Designing a nanobody against a bacterial TIR domain-containing protein

The target is a TIR domain-containing protein from Alphaproteobacteria.

Target sequence: MAYHVFVSHGWHDRWIARQFARAIRHDAGAEPIVDIFDVKKGDRIDDRIRELLPKCEELVALITPWSVTRNWVWNEIGAAWILDKRIVAVLYGVTLAEIDVEKGGRACLTSRNVVLLDEFDDYVAELAERVKGVS

Starting nanobody, numbered sequentially along the chain: EVQLVESGGGLVQAGGSLRLSCAASGFTISTYAMDWYRQAPGKQRVVVASIYSNGRIPYSNSVKGRFTISRDNAKNTVYLQMNSLKPEDTAVYYCAASEDDDDDDDEYVYWGQGTQVTVSS

Modelled complex:
Amino acid sequence: MAYHVFVSHGWHDRWIARQFARAIRHDAGAEPIVDIFDVKKGDRIDDRIRELLPKCEELVALITPWSVTRNWVWNEIGAAWILDKRIVAVLYGVTLAEIDVEKGGRACLTSRNVVLLDEFDDYVAELAERVKGVS
Amino acid sequence: EVQLVESGGGLVQAGGSLRLSCAASGFTISTYAMDWYRQAPGKQRVVVASIYSNGRIPYSNSVKGRFTISRDNAKNTVYLQMNSLKPEDTAVYYCAASEDDDDDDDEYVYWGQGTQVTVSS
């Protein structure tokens, strides 16, 4: 039984997102969906939200100086919130206080679901326990 | 033909400064997002600074406060002022351009050939 993790990220952060996906798969035993590289020719980016996110158990969003102002990242967070999915925001180069509160998705984030990048190994260990609980 | 040509790299002692230039031809930079990437030996190419058409300028934590990106639209040129250089800044630096339309899956990225920066201790 696969535990799917949607990895939300911006274009500039795709290398970091790839490293997250490797750790999620290798160290936690979960199945990452990094759909910016899985979008087929002719697909729209908003189809990513409608078709893939409902299939995931949780969403991990990479929030950086480049992604923090991108509407699509916050749309994905808002969609996960509506679908009652677990949401984890990994902050790199930004703080929660610096995030633009005008974005609707920000209302879904508290100190309880925010992880600093240097705490990512702790997140992966917690994810591994969730994956064991599903099996 | 779209072309980005980086220049200004070289050898510099730690604590020193360099100014990189990226001259664009075949398109007008004013409506594009202009990026500086770097690639250290054996590492992946990573973004260090960008300048968007609306004036927003993100930096990576590793260069924030030391590097300054700017552009001169009249010269169709982007600059990277690099101060307080460290040996870990040693890399090939690349200029890149993408359409600035808030669409993160935009595949239209133009790349320069790169300029070597070497910082000795």
């Amino acid at each position: 039984m696969a535990y799917h993790v949607f990895v939300s990220h911006g274009w500039h952060d795709r290398w970091i997102a790839r490293q997250f996906a490797r750790a999620i798969r290798h160290d936690a035993g979960a199945e990452p969906i990094v759909d910016i590289f899985d979008v087929k020719k002719g697909d729209r980016i908003d189809d990513r939200i409608r078709e893939l996110l409902p299939k995931c158990e949780e969403l991990v969003a990479l929030i950086t100086p480049w992604s923090v102002t991108r509407n699509w990242v916050w749309n994905e967070i808002g969609a996960a919130w509506i679908l009652d999915k677990r949401i984890v925001a990994v902050l790199y180069g930004v703080t929660l206080a610096e995030i633009d509160v005008e974005k609707g998705g920000r209302a879904c984030l508290t100190s309880r679901n925010v992880v600093l990048l240097d705490e990512f190994d702790d997140y992966v260990a917690e994810l591994a326990e969730r994956v064991k609980g599903v099996s | 033909e779209v072309q980005l040509v980086e220049s200004g790299g070289g050898l510099v002692q730690a604590g020193g400064s360099l100014r990189l230039s990226c001259a664009a031809s075949g398109f007008t930079i004013s409506t594009y997002a202009m990026d500086w990437y770097r690639q250290a030996p054996g590492k992946q190419r990573v973004v260090v600074a960008s300048i968007y058409s609306n004036g927003r300028i993100p930096y990576s934590n590793s260069v924030k406060g030391r590097f300054t990106i700017s552009r001169d639209n009249a010269k169709n040129t982007v600059y990277l002022q690099m101060n307080s250089l460290k040996p870990e800044d040693t890399a090939v630096y690349y200029c890149a351009a993408s359409e600035d339309d808030d669409d993160d899956d935009d595949e239209y990225v133009y790349w320069g050939q790169g300029t070597q920066v070497t910082v000795s201790s």

All structures and effects on binding described here are a computer model's estimates, presumably reasonable but never measured.

What happens when the binder takes two substitutions, alanine 33 to isoleucine in CDR1 and tyrosine 52 to phenylalanine in CDR2?

Result: Computed binding goes up, and this mutant becomes the running best. Ile33 reaches target His12, where alanine made no lasting contact. Phe52 trades a hydrogen bond to target Arg70 for packing against Arg70 and Trp66, while binder Asp100 gains a salt bridge to Arg70. Added nonpolar contact probably helps, though neither substitution can be credited alone.

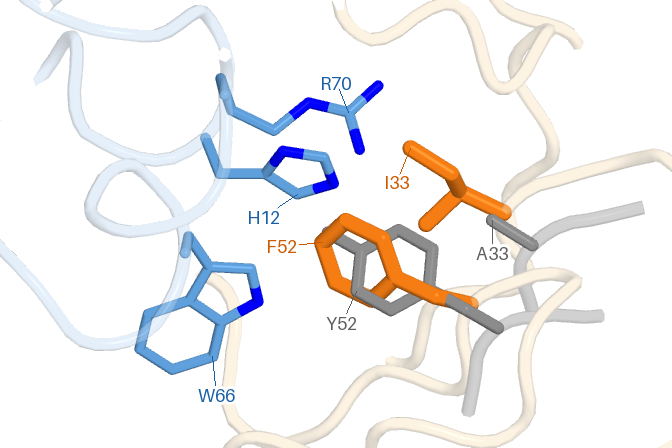
Binder substitutions alanine 33 to isoleucine and tyrosine 52 to phenylalanine, with old side chains gray, new ones orange, and target His12, Trp66 and Arg70 blue. Here and below, any dashes link polar atoms that lie close in one sampled model; the text goes by what most predictions agree on, which may be fewer bonds.

How does the binder fare with phenylalanine 52 to valine plus, in CDR3, aspartate 103 to glycine?

Result: It underperforms the running best by a wide margin in silico. Val52 loses the packing against target Trp66 and Arg70, and Gly103 loses the hydrogen bond to target Asn71. Binder Ile33 also slips off target His12. Valine may be too short, and glycine may loosen the loop.

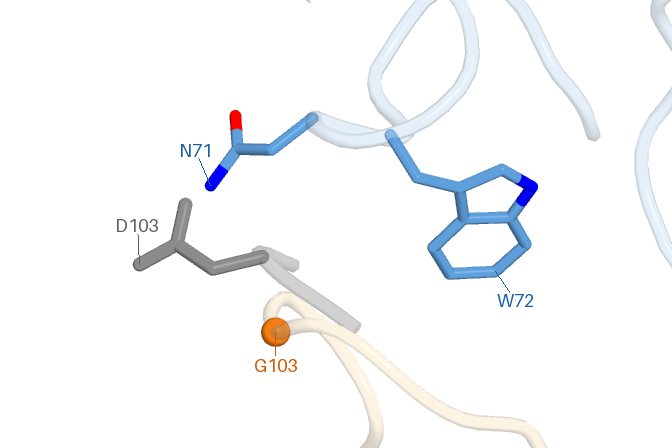
Binder aspartate 103 to glycine, with target Asn71 and Trp72.

What comes of aspartate 103 to serine and valine 109 to isoleucine, both in the binder's CDR3?

Result: Computed binding is essentially unchanged, and neither substitution is kept. Ser103 gives up the hydrogen bond to target Asn71, which suggests that bond is dispensable. Ile109 lies against target Trp11 as valine did, its extra carbon finding no new partner.

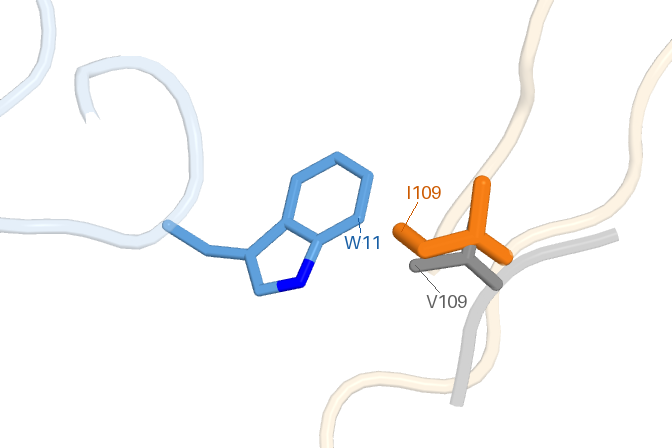
Binder valine 109 to isoleucine, with target Trp11.

What do aspartate 35 to phenylalanine in CDR1 and aspartate 102 to serine in CDR3 do to the binder?

Result: Computed binding goes down. The nanobody docks differently, with both new residues only grazing the target. Asp35 had hydrogen-bonded to target His12, while Asp102 had a salt bridge to target Arg70 and backbone hydrogen bonds to Asn71 and Trp72. One or both aspartates probably help set the binder's orientation.

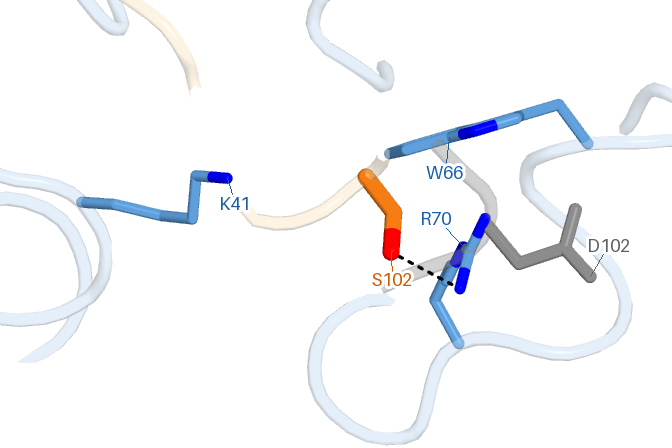
Binder aspartate 102 to serine, with the old binder laid onto the new pose beside target Lys41, Trp66 and Arg70.

How does the binder respond to isoleucine 33 to glutamine together with glutamate 107 to tryptophan in CDR3?

Result: Computed binding drops sharply, and no reliable complex is predicted. In the running best, Ile33 rests on target His12 and Glu107 only brushes target Trp11 and His12. A polar amide may replace isoleucine poorly, or tryptophan may be too bulky, but there are no trustworthy new contacts to check.

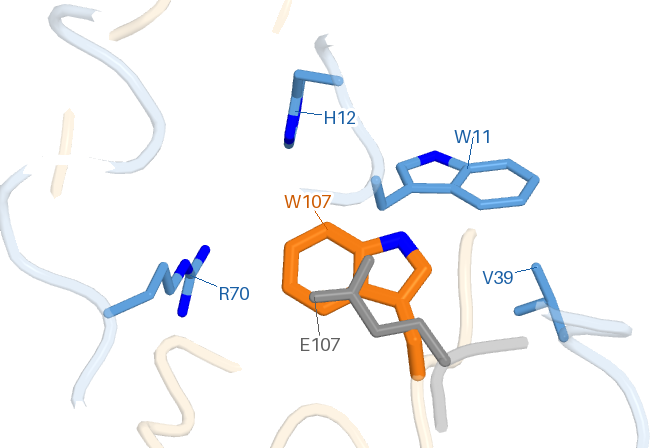
Binder glutamate 107 to tryptophan, with target Trp11, His12, Val39 and Arg70.

What follows from changing binder phenylalanine 52 to aspartate and, in CDR3, aspartate 101 to alanine?

Result: The mutant badly underperforms in silico and finds no convincing placement. It lacks the ring that lay against target Trp66 and Arg70, and it alters a residue that made a backbone hydrogen bond to Arg70. An acid might seem a natural partner for arginine, but aspartate may be too short to reach from position 52.

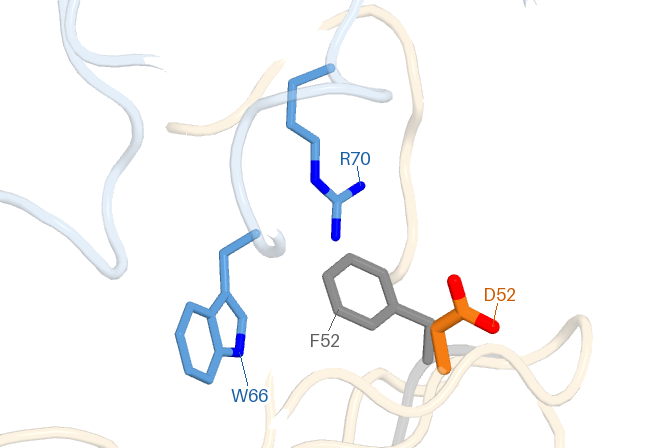
Binder phenylalanine 52 to aspartate, with target Trp66 and Arg70.

What is the effect of binder aspartate 35 to glutamate with phenylalanine 52 to proline?

Result: Computed binding falls steeply, leaving the docking uncertain. Glutamate keeps the charge, but its extra length could upset the hydrogen bond to target His12. Proline removes the aromatic contact with target Trp66 and Arg70 and may distort CDR2. Either could be responsible.

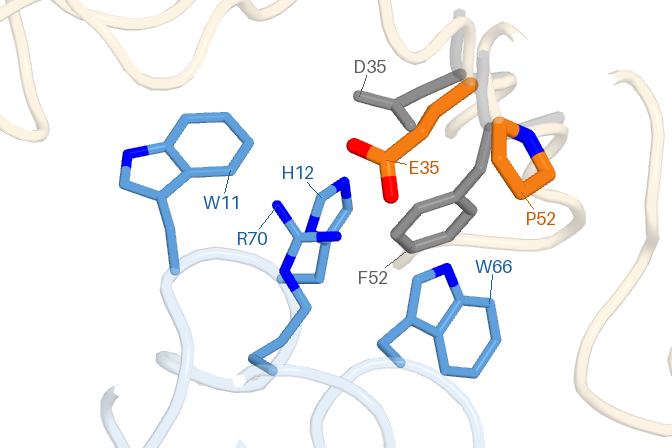
Binder aspartate 35 to glutamate and phenylalanine 52 to proline, laid onto the earlier pose with target Trp11, His12, Trp66 and Arg70.

How does the binder do with proline 58 to leucine in CDR2 and aspartate 103 to asparagine?

Result: In silico it falls far below the running best, with no dependable bound structure. Pro58 had nestled against target Pro65 and Trp66, and Asp103 had hydrogen-bonded to target Asn71. Since serine was tolerated at 103, the loss of proline is the likelier cause.

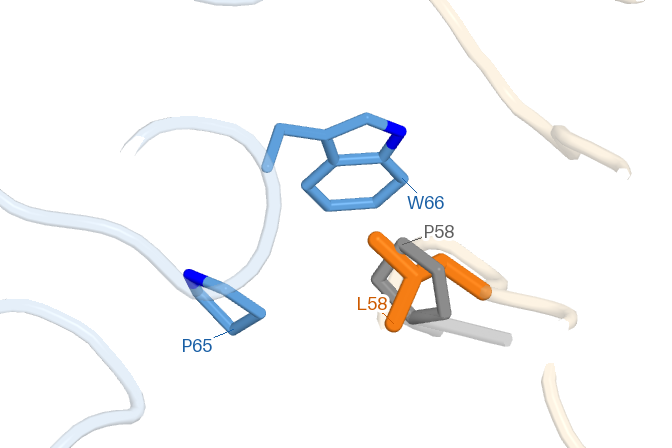
Binder proline 58 to leucine, with target Pro65 and Trp66.

What does binder aspartate 103 to asparagine do alone?

Result: Computed binding holds about level, and the running best stays. The hydrogen bond to target Asn71 disappears, as does the salt bridge from binder Asp102 to target Arg70, while binder Asn61 picks up contacts with target Tyr92. Position 103 appears not to need its charge, which again points to Leu58 in the previous mutant.

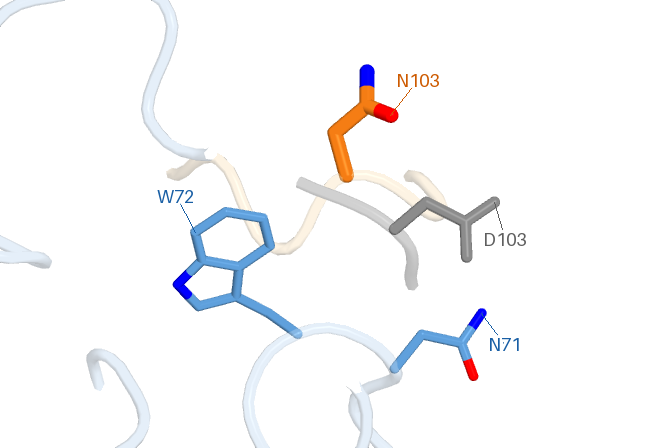
Binder aspartate 103 to asparagine, with target Asn71 and Trp72.

What happens with serine 50 to phenylalanine and arginine 56 to tyrosine, both in the binder's CDR2?

Result: Computed binding goes far down, and the mutant cannot be placed with confidence. Ser50 had sat against target Trp66 and hydrogen-bonded to it. Arg56 had bonded to the backbone of target Pro65 and leaned on Thr69. Aromatic rings may crowd this patch while failing to reproduce those bonds.

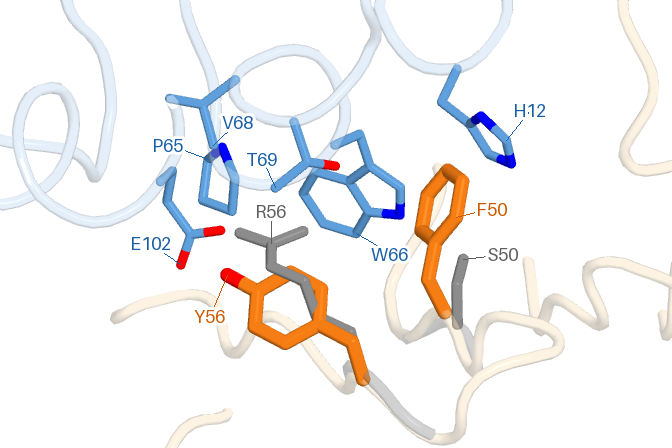
Binder serine 50 to phenylalanine and arginine 56 to tyrosine, laid onto the earlier pose near target Pro65, Trp66 and Thr69.

Where do isoleucine 33 to tyrosine and glutamate 107 to methionine leave the binder?

Result: It underperforms in silico. Tyr33 keeps the contact with target His12 and adds packing and a hydrogen bond to Arg70, while Met107 settles on target Trp11. However, binder Phe52, Asp101 and Asp102 all lose interactions with Arg70. Tyrosine may displace the arginine's other partners, costing more than it adds.

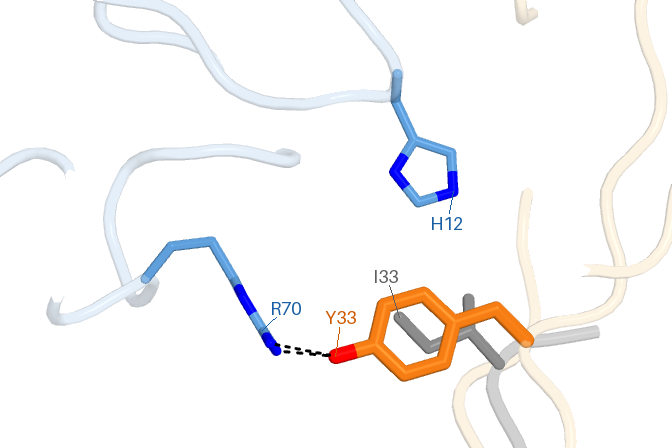
Binder isoleucine 33 to tyrosine, with target His12 and Arg70.

What about binder phenylalanine 52 to glutamate, paired with aspartate 104 to leucine in CDR3?

Result: Computed binding is about the same, so the pair is not carried forward. Glu52 replaces the ring's packing with a salt bridge to target Arg70. Leu104 fits against target Ile45 and Trp72, nonpolar residues that aspartate hardly touched. Glutamate may have the reach that shorter residues lack at 52, although a gain at one site could mask a loss at the other.

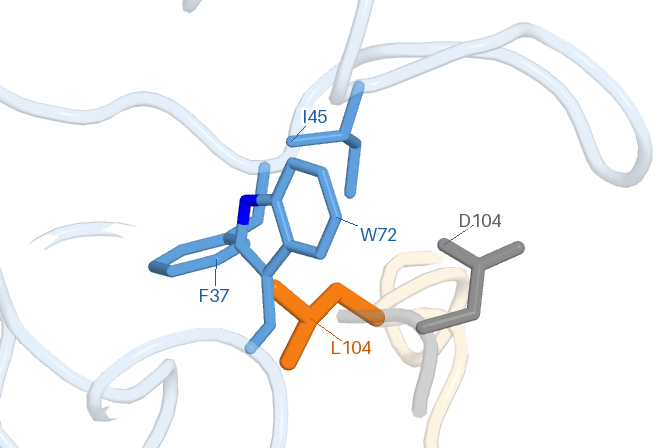
Binder aspartate 104 to leucine, with target Phe37, Ile45 and Trp72.

What does binder proline 58 to leucine do by itself?

Result: Computed binding plunges, and no credible complex emerges. This substitution is therefore enough to account for the earlier double mutant's decline. Leucine is also nonpolar, so the fit against target Pro65 and Trp66 probably depends on proline's compact ring or its constrained backbone.

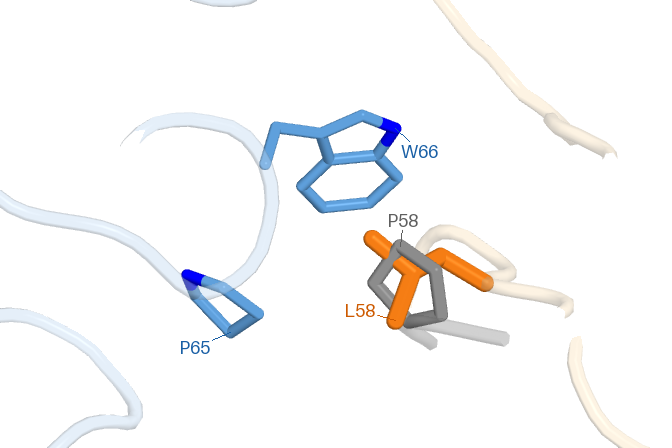
Binder proline 58 to leucine as a single substitution, with target Pro65 and Trp66.

How do isoleucine 33 to aspartate and proline 58 to asparagine affect the binder?

Result: The mutant greatly underperforms in silico, with its position on the target unresolved. Polar groups replace the nonpolar side chains that met target His12, Pro65 and Trp66. This fits a need for proline at 58, though Asp33 may share the blame.

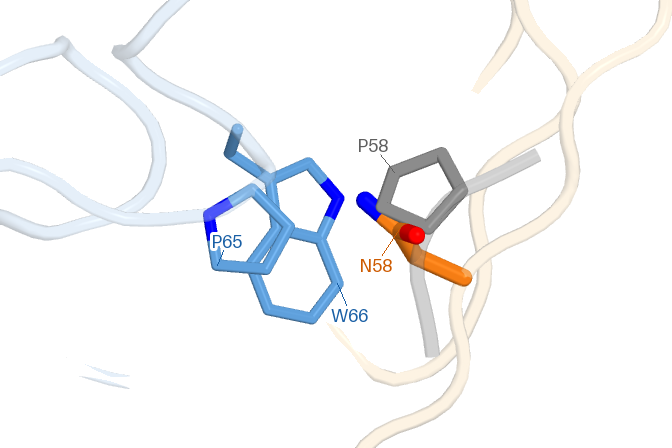
Binder proline 58 to asparagine, with target Pro65 and Trp66.

What happens when the binder takes tyrosine 59 to valine in CDR2 and aspartate 106 to proline in CDR3?

Result: This mutant outperforms the running best in silico and replaces it. Asp106 only skimmed target Asp43 and Ile45, whereas Pro106 lies against target Trp11. Position 59 stays at the fringe of the interface. Binder Tyr37 gains a hydrogen bond to target Arg14, and binder Asp102 loses its salt bridge. Proline may help by stiffening the loop and removing an acid near a target acid, but its effect is not isolated.

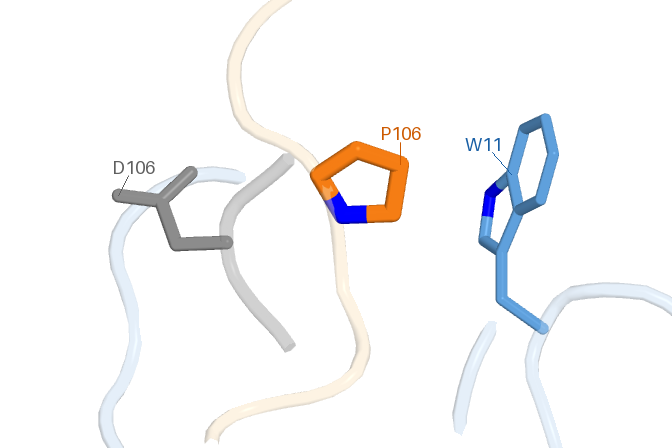
Binder aspartate 106 to proline, with the old binder laid onto the new pose beside target Trp11.

What comes of binder arginine 56 to tyrosine combined with proline 58 to tyrosine?

Result: Computed binding goes down heavily, and no docking is trustworthy. In the running best, Arg56 hydrogen-bonds to target Thr69 and the Pro65 backbone and forms a salt bridge with target Glu102. Tyrosine cannot supply that charge, and the loss of Pro58 from beside target Pro65 and Trp66 could be damaging enough alone.

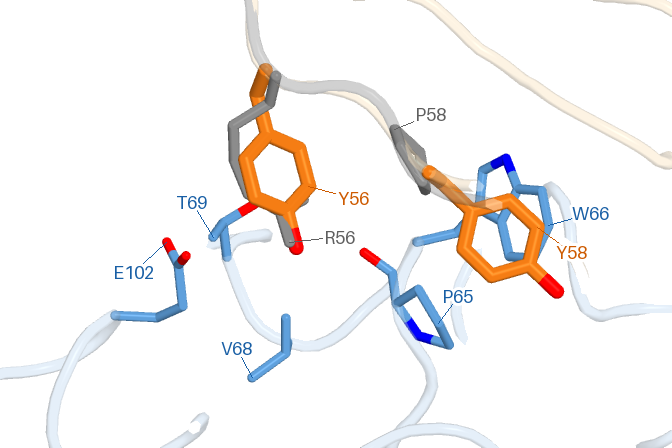
Binder arginine 56 to tyrosine and proline 58 to tyrosine, laid onto the earlier pose near target Pro65, Trp66, Thr69 and Glu102.

How does the binder respond to tyrosine 108 to proline in CDR3?

Result: Computed binding goes up, giving a new running best. Tyr108 had no consistent partner, but Pro108 sits against target Trp11, taking over from binder Pro106 and Val109. Binder Tyr37 shifts its hydrogen bond from target Arg14 to Trp11, and binder Asp102 regains its salt bridge to target Arg70 and adds a backbone bond to Asn71. The gain belongs to this one substitution, probably because proline suits an aromatic face and reshapes the loop.

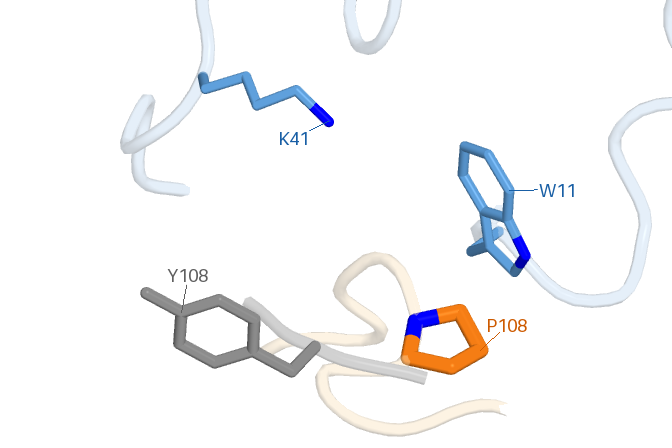
Binder tyrosine 108 to proline, with target Trp11 and Lys41.

What is the effect of aspartate 105 to glycine and proline 108 to serine in the binder's CDR3?

Result: The mutant underperforms in silico and is set aside. Asp105 had packed against target Gly10 and Trp72 and hydrogen-bonded to Trp11 and His12, while Gly105 merely brushes target Phe37. Ser108 lets go of Trp11, and binder Asp102 loses its backbone bonds to target Asn71 and Trp72. Binder Pro106 and Val109 return to Trp11, apparently without making up the difference.

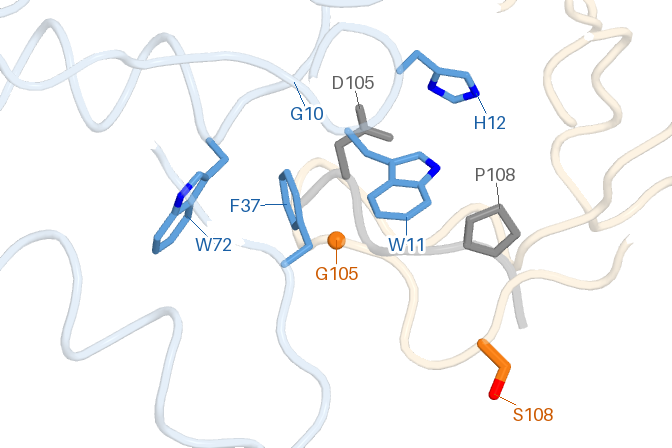
Binder aspartate 105 to glycine and proline 108 to serine, with target Gly10, Trp11, His12, Phe37 and Trp72.

The overall best binder carries alanine 33 to isoleucine, tyrosine 52 to phenylalanine, tyrosine 59 to valine, aspartate 106 to proline and tyrosine 108 to proline. It far outperforms the starting design in silico, and its interface is predicted with moderate confidence.

Final sequence: EVQLVESGGGLVQAGGSLRLSCAASGFTISTYIMDWYRQAPGKQRVVVASIFSNGRIPVSNSVKGRFTISRDNAKNTVYLQMNSLKPEDTAVYYCAASEDDDDDDPEPVYWGQGTQVTVSS

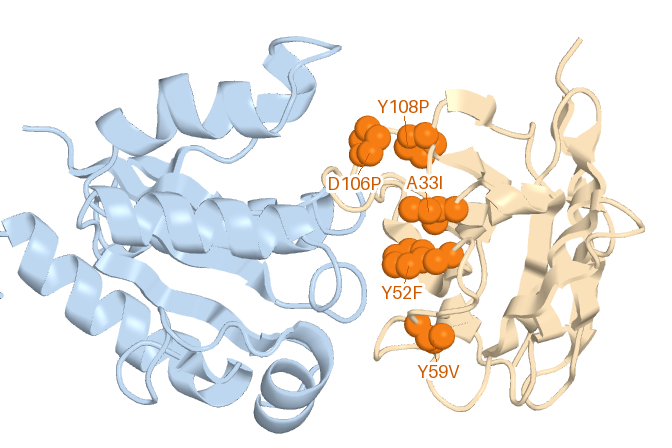
The final complex, with the target pale blue, the binder pale orange and side chains that differ from the start as orange spheres.

The predictions favor a binder that covers target Pro65 and Trp66 with a closely fitting CDR2. Binder Pro58 is the clearest requirement. The small hydrogen-bonding Ser50 and the long, positive Arg56 also seem worth keeping, though they were changed only in pairs. Target Arg70 is best met by the binder's acidic Asp100 and Asp102 and a side chain at 52 long enough to reach it, such as phenylalanine or glutamate.

Around target Trp11 and His12, the predictions favor nonpolar isoleucine at binder position 33, hydrogen-bonding aspartates at 35 and 105, and proline at 108 in a loop that also carries Pro106. Binder framework residues Tyr37, Gln44, Val46 and Val47 add contacts but are untested, while position 103 tolerates serine or asparagine. The predictions argue against replacing Pro58, shortening residue 52, stripping the anchoring aspartates, or adding bulky rings where the interface already fits closely.